The target is a phage gp6-like head-tail connector protein from *Fructilactobacillus fructivorans*, or possibly one domain of it: MPELNDFKDTIKVLGNDEDSLLQGYLNVAEANVQNAVGSNVPGFFERDEIRDAYNICVYSLAGAFYTYRIALSDTPTYDVSFTYKSLIGFMRSKYDVLESEQNEDDDNG
The binder is a nanobody, a single antibody domain of 113 residues, which starts as: QVQLQESGGGLVQAGGSLRLSCAASGNTRGTFVMGWYRQAPGKEREFVAAIAGNGLTFYADSVKGRFTISRDNAKNTVYLQMNSLKPEDTAVYYCASLTNDYWGQGTQVTVSS

Predicted starting complex, target first:
């Protein structure tokens, strides 16, 4: 799962002076990715086949926020990259299948 | 502002190996996540592999186990080791900065049967 120290290693930031801002970028990036994929499949983002794509997607988006020094209030309107969209598409294809299977179990047939 | 230059493409027989390189120069800020895409004739670009600055990697299912992405941060260079190549791997391979949509010009990989 995304963590501040791993993110700092990714973007090569030393020291702790920006920790609050960087944690804010991570929180927003995680919310962005989870909203784009879905949150009705328990543990989805911790699954082995998803976790690495999720972490890369979050770090990529948060890294873009850091690179352009986006104010946290402006992050909801940030135009995302082609690669962010590609990784969302991957995760969403897996997510939709699993969510559909949960709903079928409820349907009685 | 960042410039990405791929190299290492070529013609190789099925089952063979190639190693692609992607050197980043200029303003390398924002190259925290780098990766490879490929585009075969008549097809859309498809994701191949990504690597973050902390070493985390992710691969498309079609290349998992055969391709390895790596990076040398001191040289600002990303590599794609491609083993057990198949004719289906024939494509132009593009290096990309996945954080901010910068792309290289591509290198041709052709796998003959």
């Amino acid at each position: 799962m995304p963590e501040l120290n791993d993110f700092k290693d990714t973007i090569k930031v030393l020291g702790n002076d920006e920790d609050s801002l960087l944690q804010g970028y991570l929180n927003v990036a995680e919310a962005n990715v989870q909203n784009a994929v879905g949150s009705n499949v328990p543990g989805f983002f911790e699954r082995d086949e998803i976790r690495d794509a999720y972490n890369i997607c979050v770090y990529s988006l948060a890294g873009a926020f850091y690179t352009y020094r986006i104010a946290l209030s402006d992050t909801p309107t940030y135009d995302v990259s082609f690669t962010y969209k590609s990784l969302i598409g991957f995760m969403r294809s897996k997510y939709d299948v699993l969510e559909s299977e949960q709903n079928e179990d409820d349907d009685n047939g | 502002q960042v410039q990405l230059q791929e190299s290492g493409g070529g013609l190789v027989q099925a089952g063979g190996s190639l190693r692609l390189s992607c050197a980043a120069s200029g303003n390398t800020r924002g190259t925290f996540v780098m990766g490879w895409y490929r585009q075969a004739p008549g097809k859309e670009r498809e994701f191949v592999a990504a690597i973050a600055g902390n070493g985390l990697t992710f691969y498309a299912d079609s290349v998992k186990g055969r391709f390895t992405i790596s990076r040398d941060n001191a040289k600002n260079t990303v590599y794609l080791q491609m083993n057990s190549l198949k004719p289906e791997d024939t494509a132009v391979y593009y290096c990309a900065s996945l954080t901010n949509d910068y792309w290289g010009q591509g290198t041709q990989v052709t796998v003959s049967s």

Proteins of this family help join a phage's head to its tail. Residues are numbered straight along each chain as shown, so the nanobody numbers follow no antibody scheme. Every structure and every binding effect described here is a computed estimate, and only experiments could confirm it.

The site lies mostly on target helices. One part, around T10, I11, I56, Y59, S60, G63 and A64, mixes nonpolar surface with small and polar side chains. Another includes D52, A53, L87, F90 and K94, and the stretch from S81 to S86 adds polar groups beside the aromatic F82. The nanobody meets this surface with its three variable loops, CDR1, CDR2 and CDR3, and with some framework residues.

In the starting model, binder F32 in CDR1 lies against target T10, I11 and G63, while V33 touches S60. In CDR2, A50 and L56 meet I56, N54 hydrogen-bonds to T10, and F58 spreads over D52, A53, L87 and F90. In CDR3, T99 sits against A64, and the side chain of D101 hydrogen-bonds to the backbone of F82. Framework residue D61 forms a salt bridge with K94. Binder R29 lies near target R69, two positive charges close together.

The first candidate carries A50I, in CDR2. It ranks about level with the starting design, which remains the best design so far. A50 rests on target I56; I50 keeps that contact and reaches L87 as well. Meanwhile binder F47 lets go of L87, and Y37 loses a hydrogen bond to T83. The larger nonpolar side chain probably gains little because its new contact is offset by losses nearby.

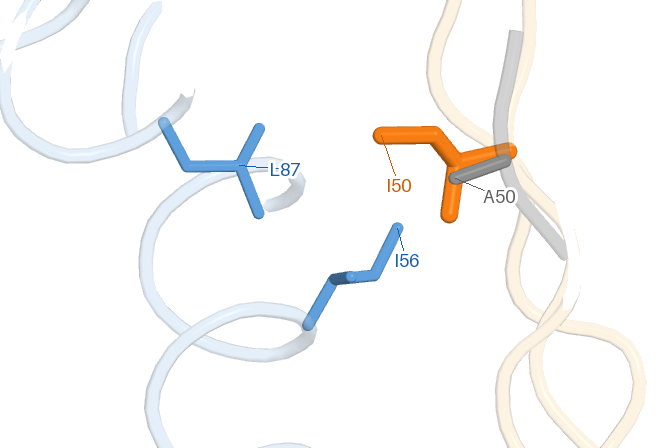
Close-up of A50I, with the old side chain gray, the new one orange and target residues I56 and L87 blue. Here and below, any dashes link polar atoms that lie close in one sampled model; the description keeps to bonds found in a majority of the models.

The next candidate combines R29V+G30L+F32W in CDR1 with L56Y in CDR2. Computed binding goes down sharply, so none of these mutations is kept. Before the change, F32 and L56 cover nonpolar parts of the helices, and R29 faces the like charge of R69. Afterward the model finds no dependable placement for the binder. Removing R29's charge should ease repulsion, so the harm presumably comes from something else in the set, but four simultaneous changes hide which.

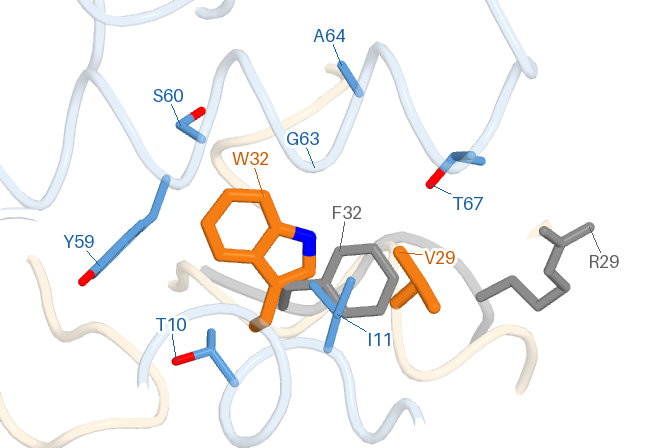
Close-up of F32W and R29V beside target residues T10, I11, Y59, S60, G63, A64 and T67.

I51V+F58Y in CDR2 and L98Y+N100L in CDR3 come together in another candidate. It is far inferior by the score, and the best design so far stays as it was. F58 had covered D52, A53, L87 and F90, while L98 touched T83 and its backbone hydrogen-bonded to S60 and S81. I51 had no steady contact with the target. The new complex cannot be placed with confidence, so there are no reliable new contacts to explain the drop or to assign it to one mutation.

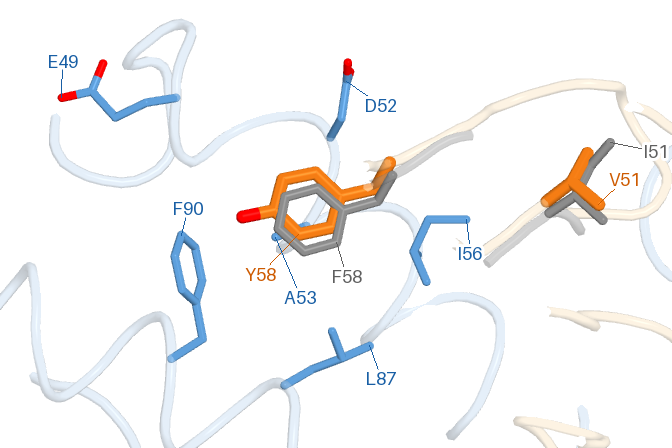
Close-up of F58Y and I51V, with target residues E49, D52, A53, I56, L87 and F90.

V33I in CDR1 is paired with N100T in CDR3. This candidate ranks better and becomes the best design so far. V33 touches S60; I33 touches both S60 and Y59. N100 hardly meets the target, whereas T100 rests against T67 and Y68. Isoleucine's extra carbon may help it cover more of the surface near Y59, though the pair does not show how much either mutation contributes.

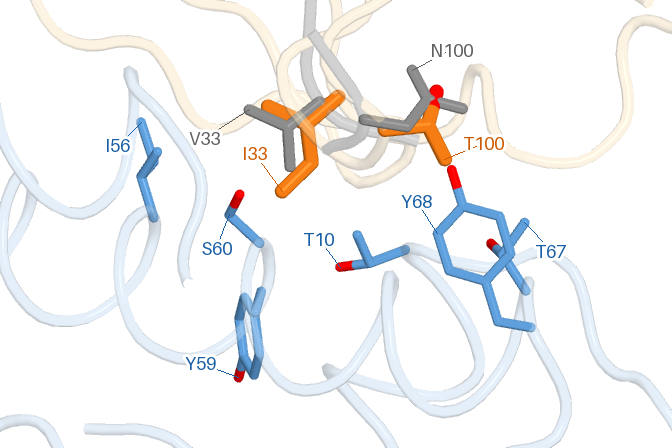
Close-up of V33I and N100T, with target residues T10, I56, Y59, S60, T67 and Y68.

L56F in CDR2 and T99D in CDR3 are tried next, on top of I33 and T100. Predicted binding is much weaker, and both mutations are dropped. L56 had been in contact with D52, N55 and I56, and T99 with G63 and A64. No trustworthy pose emerges for the pair. Placing a negative charge beside small, largely nonpolar G63 and A64 may be costly, but L56F changes at the same time and could share the blame.

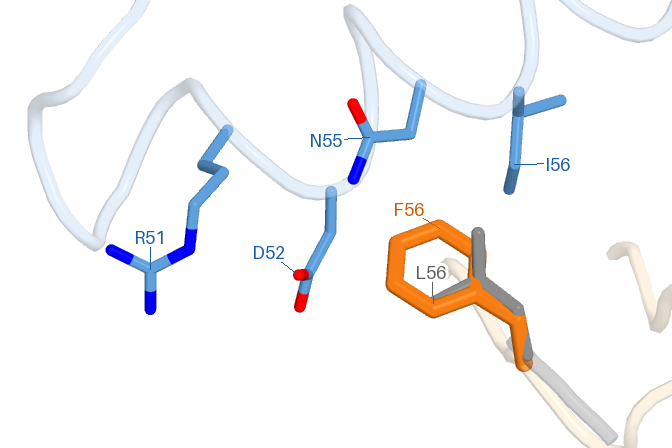
Close-up of L56F, with target residues R51, D52, N55 and I56.

Another candidate joins F58Y with L98N. It ranks worse, a plain loss rather than a collapse, and is not carried forward. Y58 still lies against A53, L87 and F90 but gives up D52. N98 has only marginal contact with S60 and S81, where L98 had touched T83 and made a backbone hydrogen bond to S60. Asparagine's polar side chain may be a poorer partner here than leucine's nonpolar one, although F58Y is not separated from it.

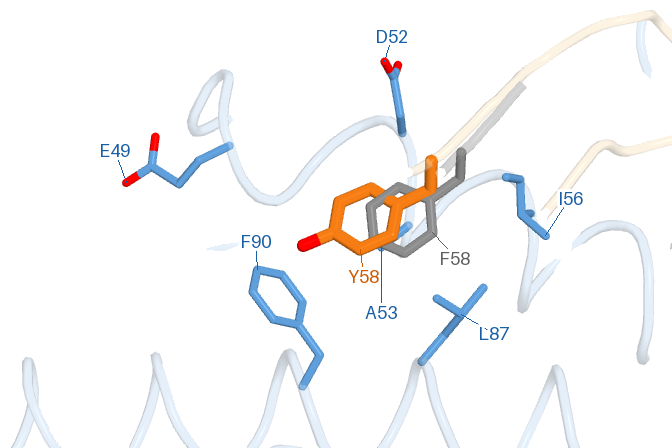
Close-up of F58Y, with target residues E49, D52, A53, I56, L87 and F90.

F58Y returns, this time with D101T in CDR3. The predicted effect is strongly negative, leaving the best design so far untouched. D101 had rested on S81 and used its side chain to hydrogen-bond to the backbone of F82. With both mutations present, the binder's position is no longer predicted reliably. Threonine lacks aspartate's negative charge, which may matter, but the contacts cannot divide the loss between the two positions.

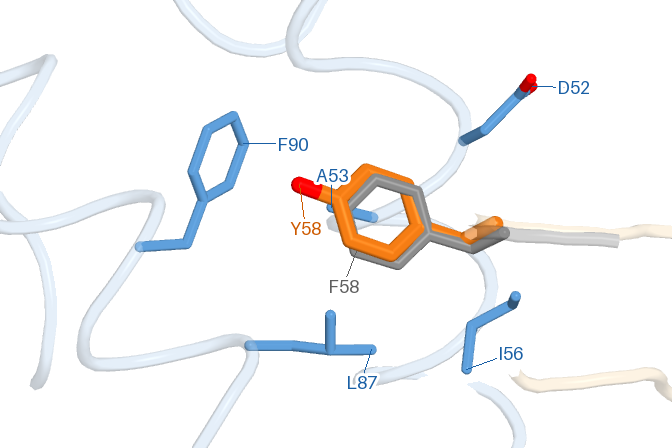
Close-up of F58Y, with target residues D52, A53, I56, L87 and F90.

F58R and D101W form the next pair. Computed binding falls a long way, and neither mutation is retained. The ring of F58 had spanned D52, A53, L87 and F90; D101 had its contact with S81 and its hydrogen bond to F82. The replacement complex has no well-supported pose. A charged arginine is a doubtful match for nonpolar L87 and F90, even with acidic D52 nearby, but D101W may be equally responsible.

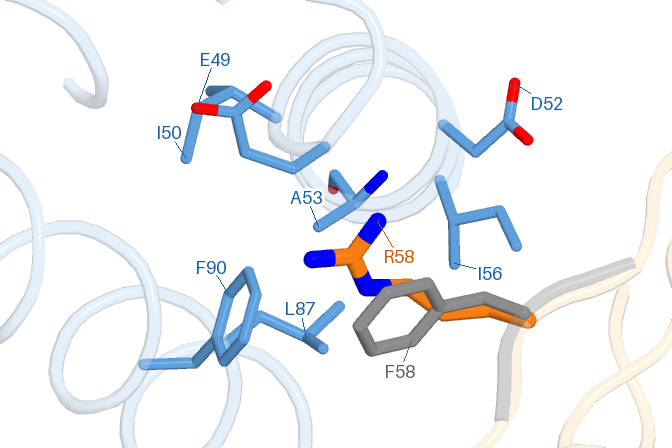
Close-up of F58R laid onto the earlier design's pose, with target residues E49, I50, D52, A53, I56, L87 and F90.

F58A is then made alone. The candidate is superior by the score and becomes the best design so far, so the credit belongs to this one mutation. A58 keeps contact with D52 and A53 but gives up L87 and F90. Elsewhere, I33 gains T10, L56 gains Y59 and Y37 gains S86, while Y37 loses its hydrogen bond to T83 and the backbone of G53 loses one to K12. A small nonpolar side chain appears to suit this spot, perhaps by letting neighboring residues settle differently.

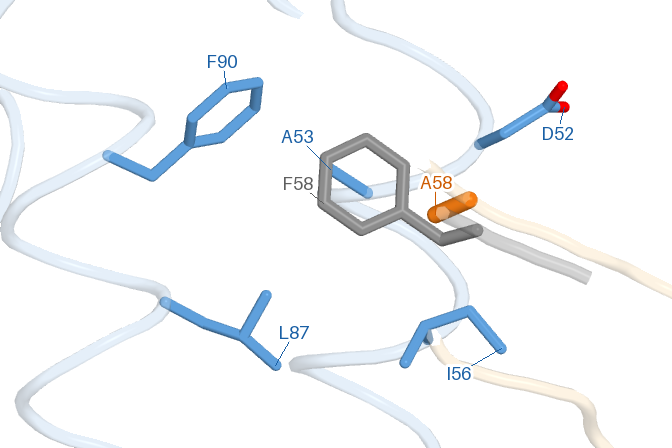
Close-up of F58A, with target residues D52, A53, I56, L87 and F90.

Four mutations follow together: F32A in CDR1, A50P+T57V in CDR2 and S97R in CDR3. This candidate ranks far worse and is set aside. F32 had lain on T10 and I11, and A50 on I56; T57 and S97 had only marginal contacts, with D52 and T83. The model cannot settle the altered binder on the site. Alanine removes the aromatic surface that covered T10 and I11, a plausible part of the loss, though nothing isolates it from the other three.

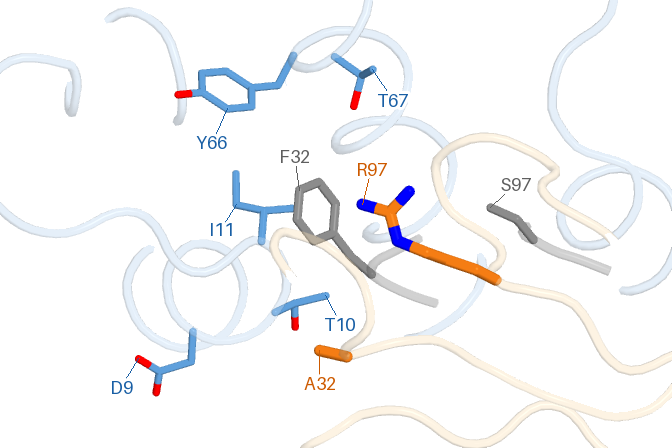
Close-up of F32A and S97R, with target residues D9, T10, I11, Y66 and T67.

N54S, in CDR2, is tested by itself. Its computed binding is essentially unchanged, so N54 stays in the best design so far. N54 hydrogen-bonds to T10; S54 gives that up and rests on D9 instead. Framework residue D61 also gains contact with F90. Both side chains are polar, and serine's different contacts seem to compensate for the lost hydrogen bond.

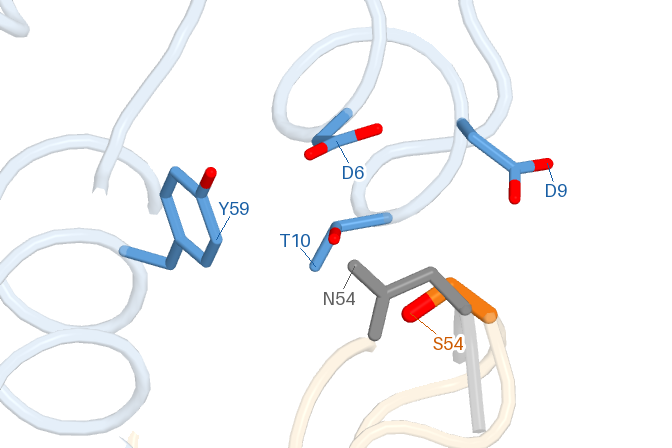
Close-up of N54S, with target residues D6, D9, T10 and Y59.

I33L is combined with G53S, linking CDR1 and CDR2. Predicted binding is far weaker, and the pair is rejected. L33 keeps I56, Y59 and S60 but loses T10. S53 gains a side-chain hydrogen bond to the backbone of T10, where G53 had only a slight contact. F32 also leaves T10, and A58 leaves D52. Leucine and isoleucine are equally large, so shape may matter at position 33, but the contacts do not account for so large a drop.

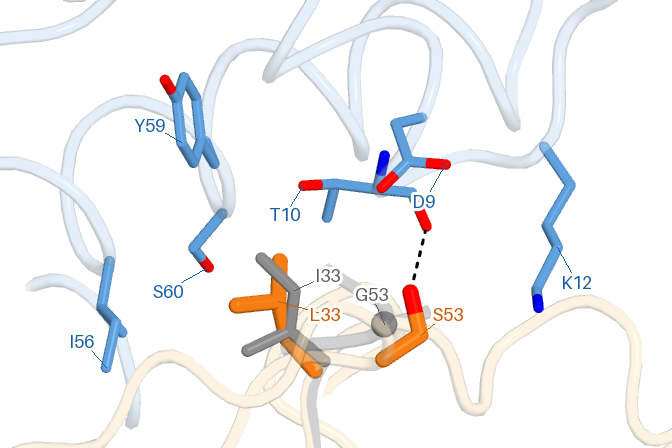
Close-up of I33L and G53S, with target residues D9, T10, K12, I56, Y59 and S60.

The next set is R29L+G53L+A58G+L98F, spread over all three loops. It ranks far below the best design so far, which does not change. L29 has no steady target contact, L53 touches K12, and G58 barely meets D52 and I56 after losing A53. F98 does gain ground: it covers T83 and L87, and its backbone hydrogen-bonds to T83. Glycine's missing side chain may leave position 58 underfilled, but the four changes cannot be told apart.

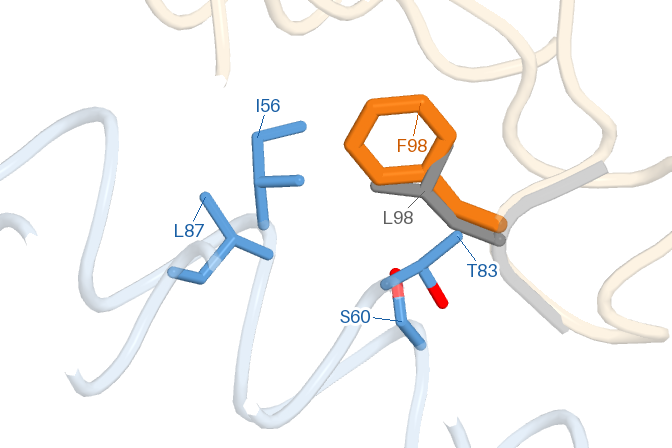
Close-up of L98F, with target residues I56, S60, T83 and L87.

T100N and D101G alter neighboring CDR3 residues. The predicted effect is strongly negative, and both are discarded. T100 had touched Y68 and made a backbone hydrogen bond to it; N100 only grazes R69. D101 had used its side chain to hydrogen-bond to T83 and its backbone, contacts that G101, having no side chain, cannot replace. Those losses may contribute, but the pair does not show whether either mutation alone would be so damaging.

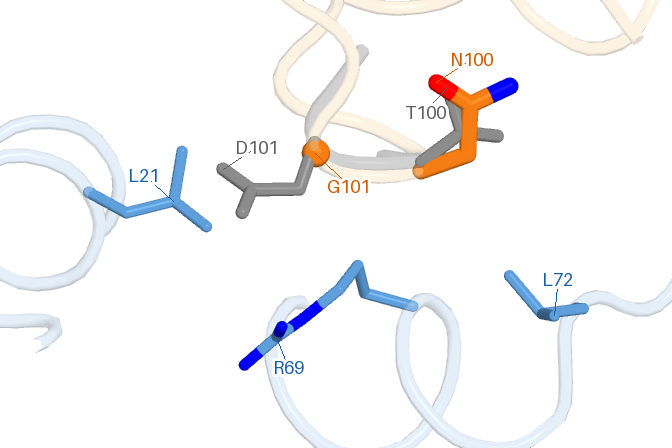
Close-up of D101G and T100N, with the old binder laid onto the new pose and target residues L21, R69 and L72.

G53Y+N54P+T57A in CDR2 are joined by T100E in CDR3. The result is about equal to the best design so far, which is kept. Y53 gains contact and a hydrogen bond with D6, while P54 loses its predecessor's hydrogen bond to T10. E100 touches T67 but gives up both interactions with Y68. A57, like T57, contributes little. Gains and losses may roughly cancel, leaving the value of each mutation unknown.

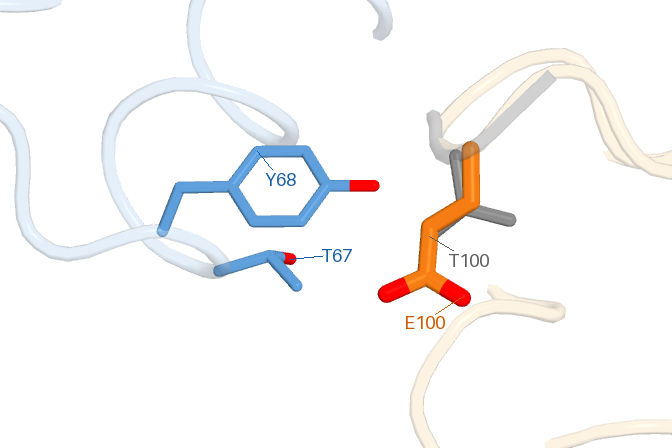
Close-up of T100E, with target residues T67 and Y68.

T31V in CDR1, G53N+N54S in CDR2 and D101G in CDR3 make up another candidate. It ranks better, and all four enter the best design so far. N53 rests on T10 and K12, and its side chain hydrogen-bonds to the backbone of T10; G53 had barely touched T10. S54 lies on D9. V31 makes no steady contact, just as T31 made none, and G101 gives up the hydrogen bonds of D101. The polar asparagine may offset losses elsewhere, but the gain belongs to the set.

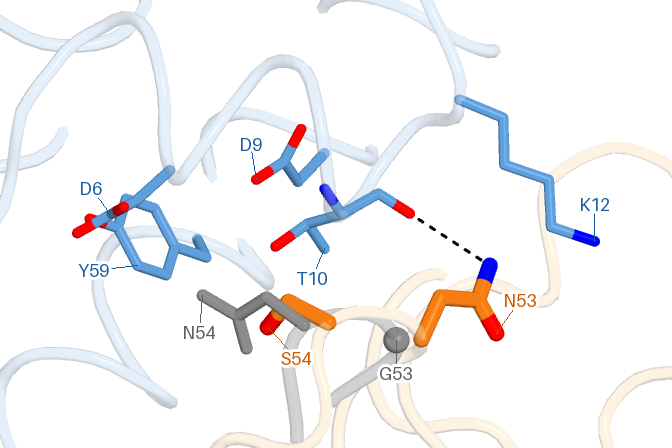
Close-up of N54S and G53N, with target residues D6, D9, T10, K12 and Y59.

T99Y, in CDR3, is introduced alone. Computed binding goes down by a large margin, so T99 remains. Threonine fits against G63 and A64, two of the smallest residues on the target. With tyrosine there, the model loses any secure placement of the binder. The bulky ring is probably too large for this close contact, and here the loss can be assigned to a single mutation.

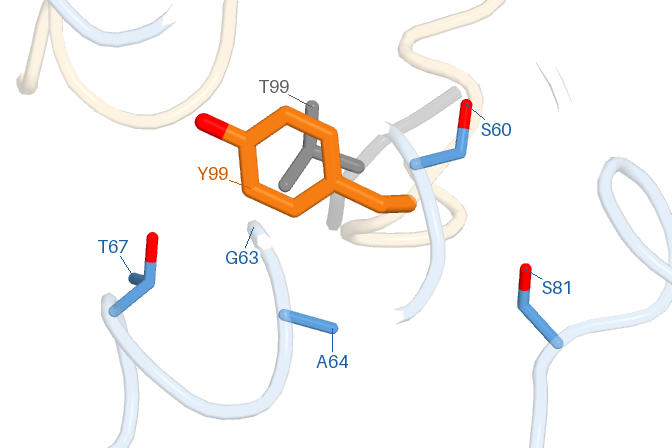
Close-up of T99Y, with target residues S60, G63, A64, T67 and S81.

I33V is combined with N53Y+S54V+T57A in CDR2. This candidate is far inferior by the score, and the best design so far keeps its residues at all four positions. I33 had touched T10, I56, Y59 and S60; N53 had held T10 and K12; S54 had rested on D9. None of the replacements has a reliably predicted position. Valine at 54 swaps a polar side chain for a nonpolar one beside acidic D9, a possible handicap that the other three changes leave unproven.

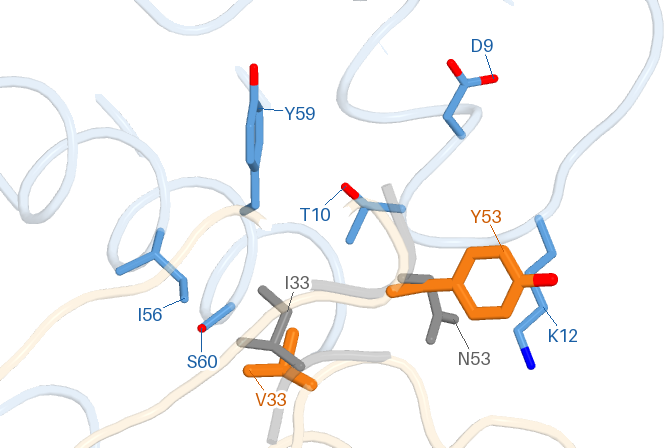
Close-up of I33V and N53Y, with target residues D9, T10, K12, I56, Y59 and S60.

The best design overall therefore carries T31V+V33I+G53N+N54S+F58A+N100T+D101G, and it ranks far better than the start: QVQLQESGGGLVQAGGSLRLSCAASGNTRGVFIMGWYRQAPGKEREFVAAIANSGLTAYADSVKGRFTISRDNAKNTVYLQMNSLKPEDTAVYYCASLTTGYWGQGTQVTVSS

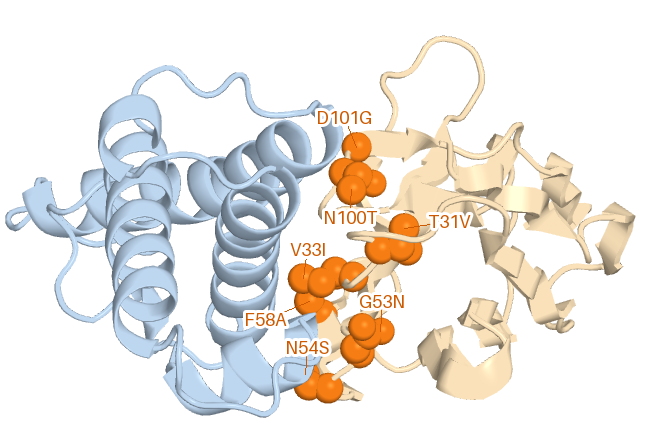
The whole final complex, with the target pale blue, the binder pale orange and the side chains that differ from the start shown as orange spheres.

What the predictions favor is a close fit made of modest nonpolar side chains, with polar groups where the target offers partners. In CDR1, F32 supplies an aromatic surface over T10, I11, G63 and Y66, and I33 reaches T10, I56, Y59 and S60. Keeping both is the safer choice, although their replacements were always tested alongside other mutations.

In CDR2, the clearest lesson is alanine at 58: it outperforms phenylalanine in a direct comparison, touching D52, A53 and I56. Tyrosine, arginine and glycine there appear only in losing combinations. A50 and L56 suit the nonpolar surface near I56, but A50I alone changes little. Position 53 favors asparagine near T10 and K12, with the caution that its gain came in a group. At 54, serine and asparagine perform about equally.

In CDR3, T99 should stay small beside G63 and A64; tyrosine is the clearest mistake to avoid, and aspartate also fared badly, though in a pair. L98 is best left alone on present evidence. T100 belongs to the improved designs, but its separate value is unknown. Glycine at 101 depends on its company, appearing in one large loss and one gain. Around this core, framework D61 offers a negative charge to K94, while Y37, F47 and W103 add contacts with the T83, S86, L87 and F82 region. The predictions advise against forcing bulk into tight places, and against judging a mutation by its number of new contacts alone.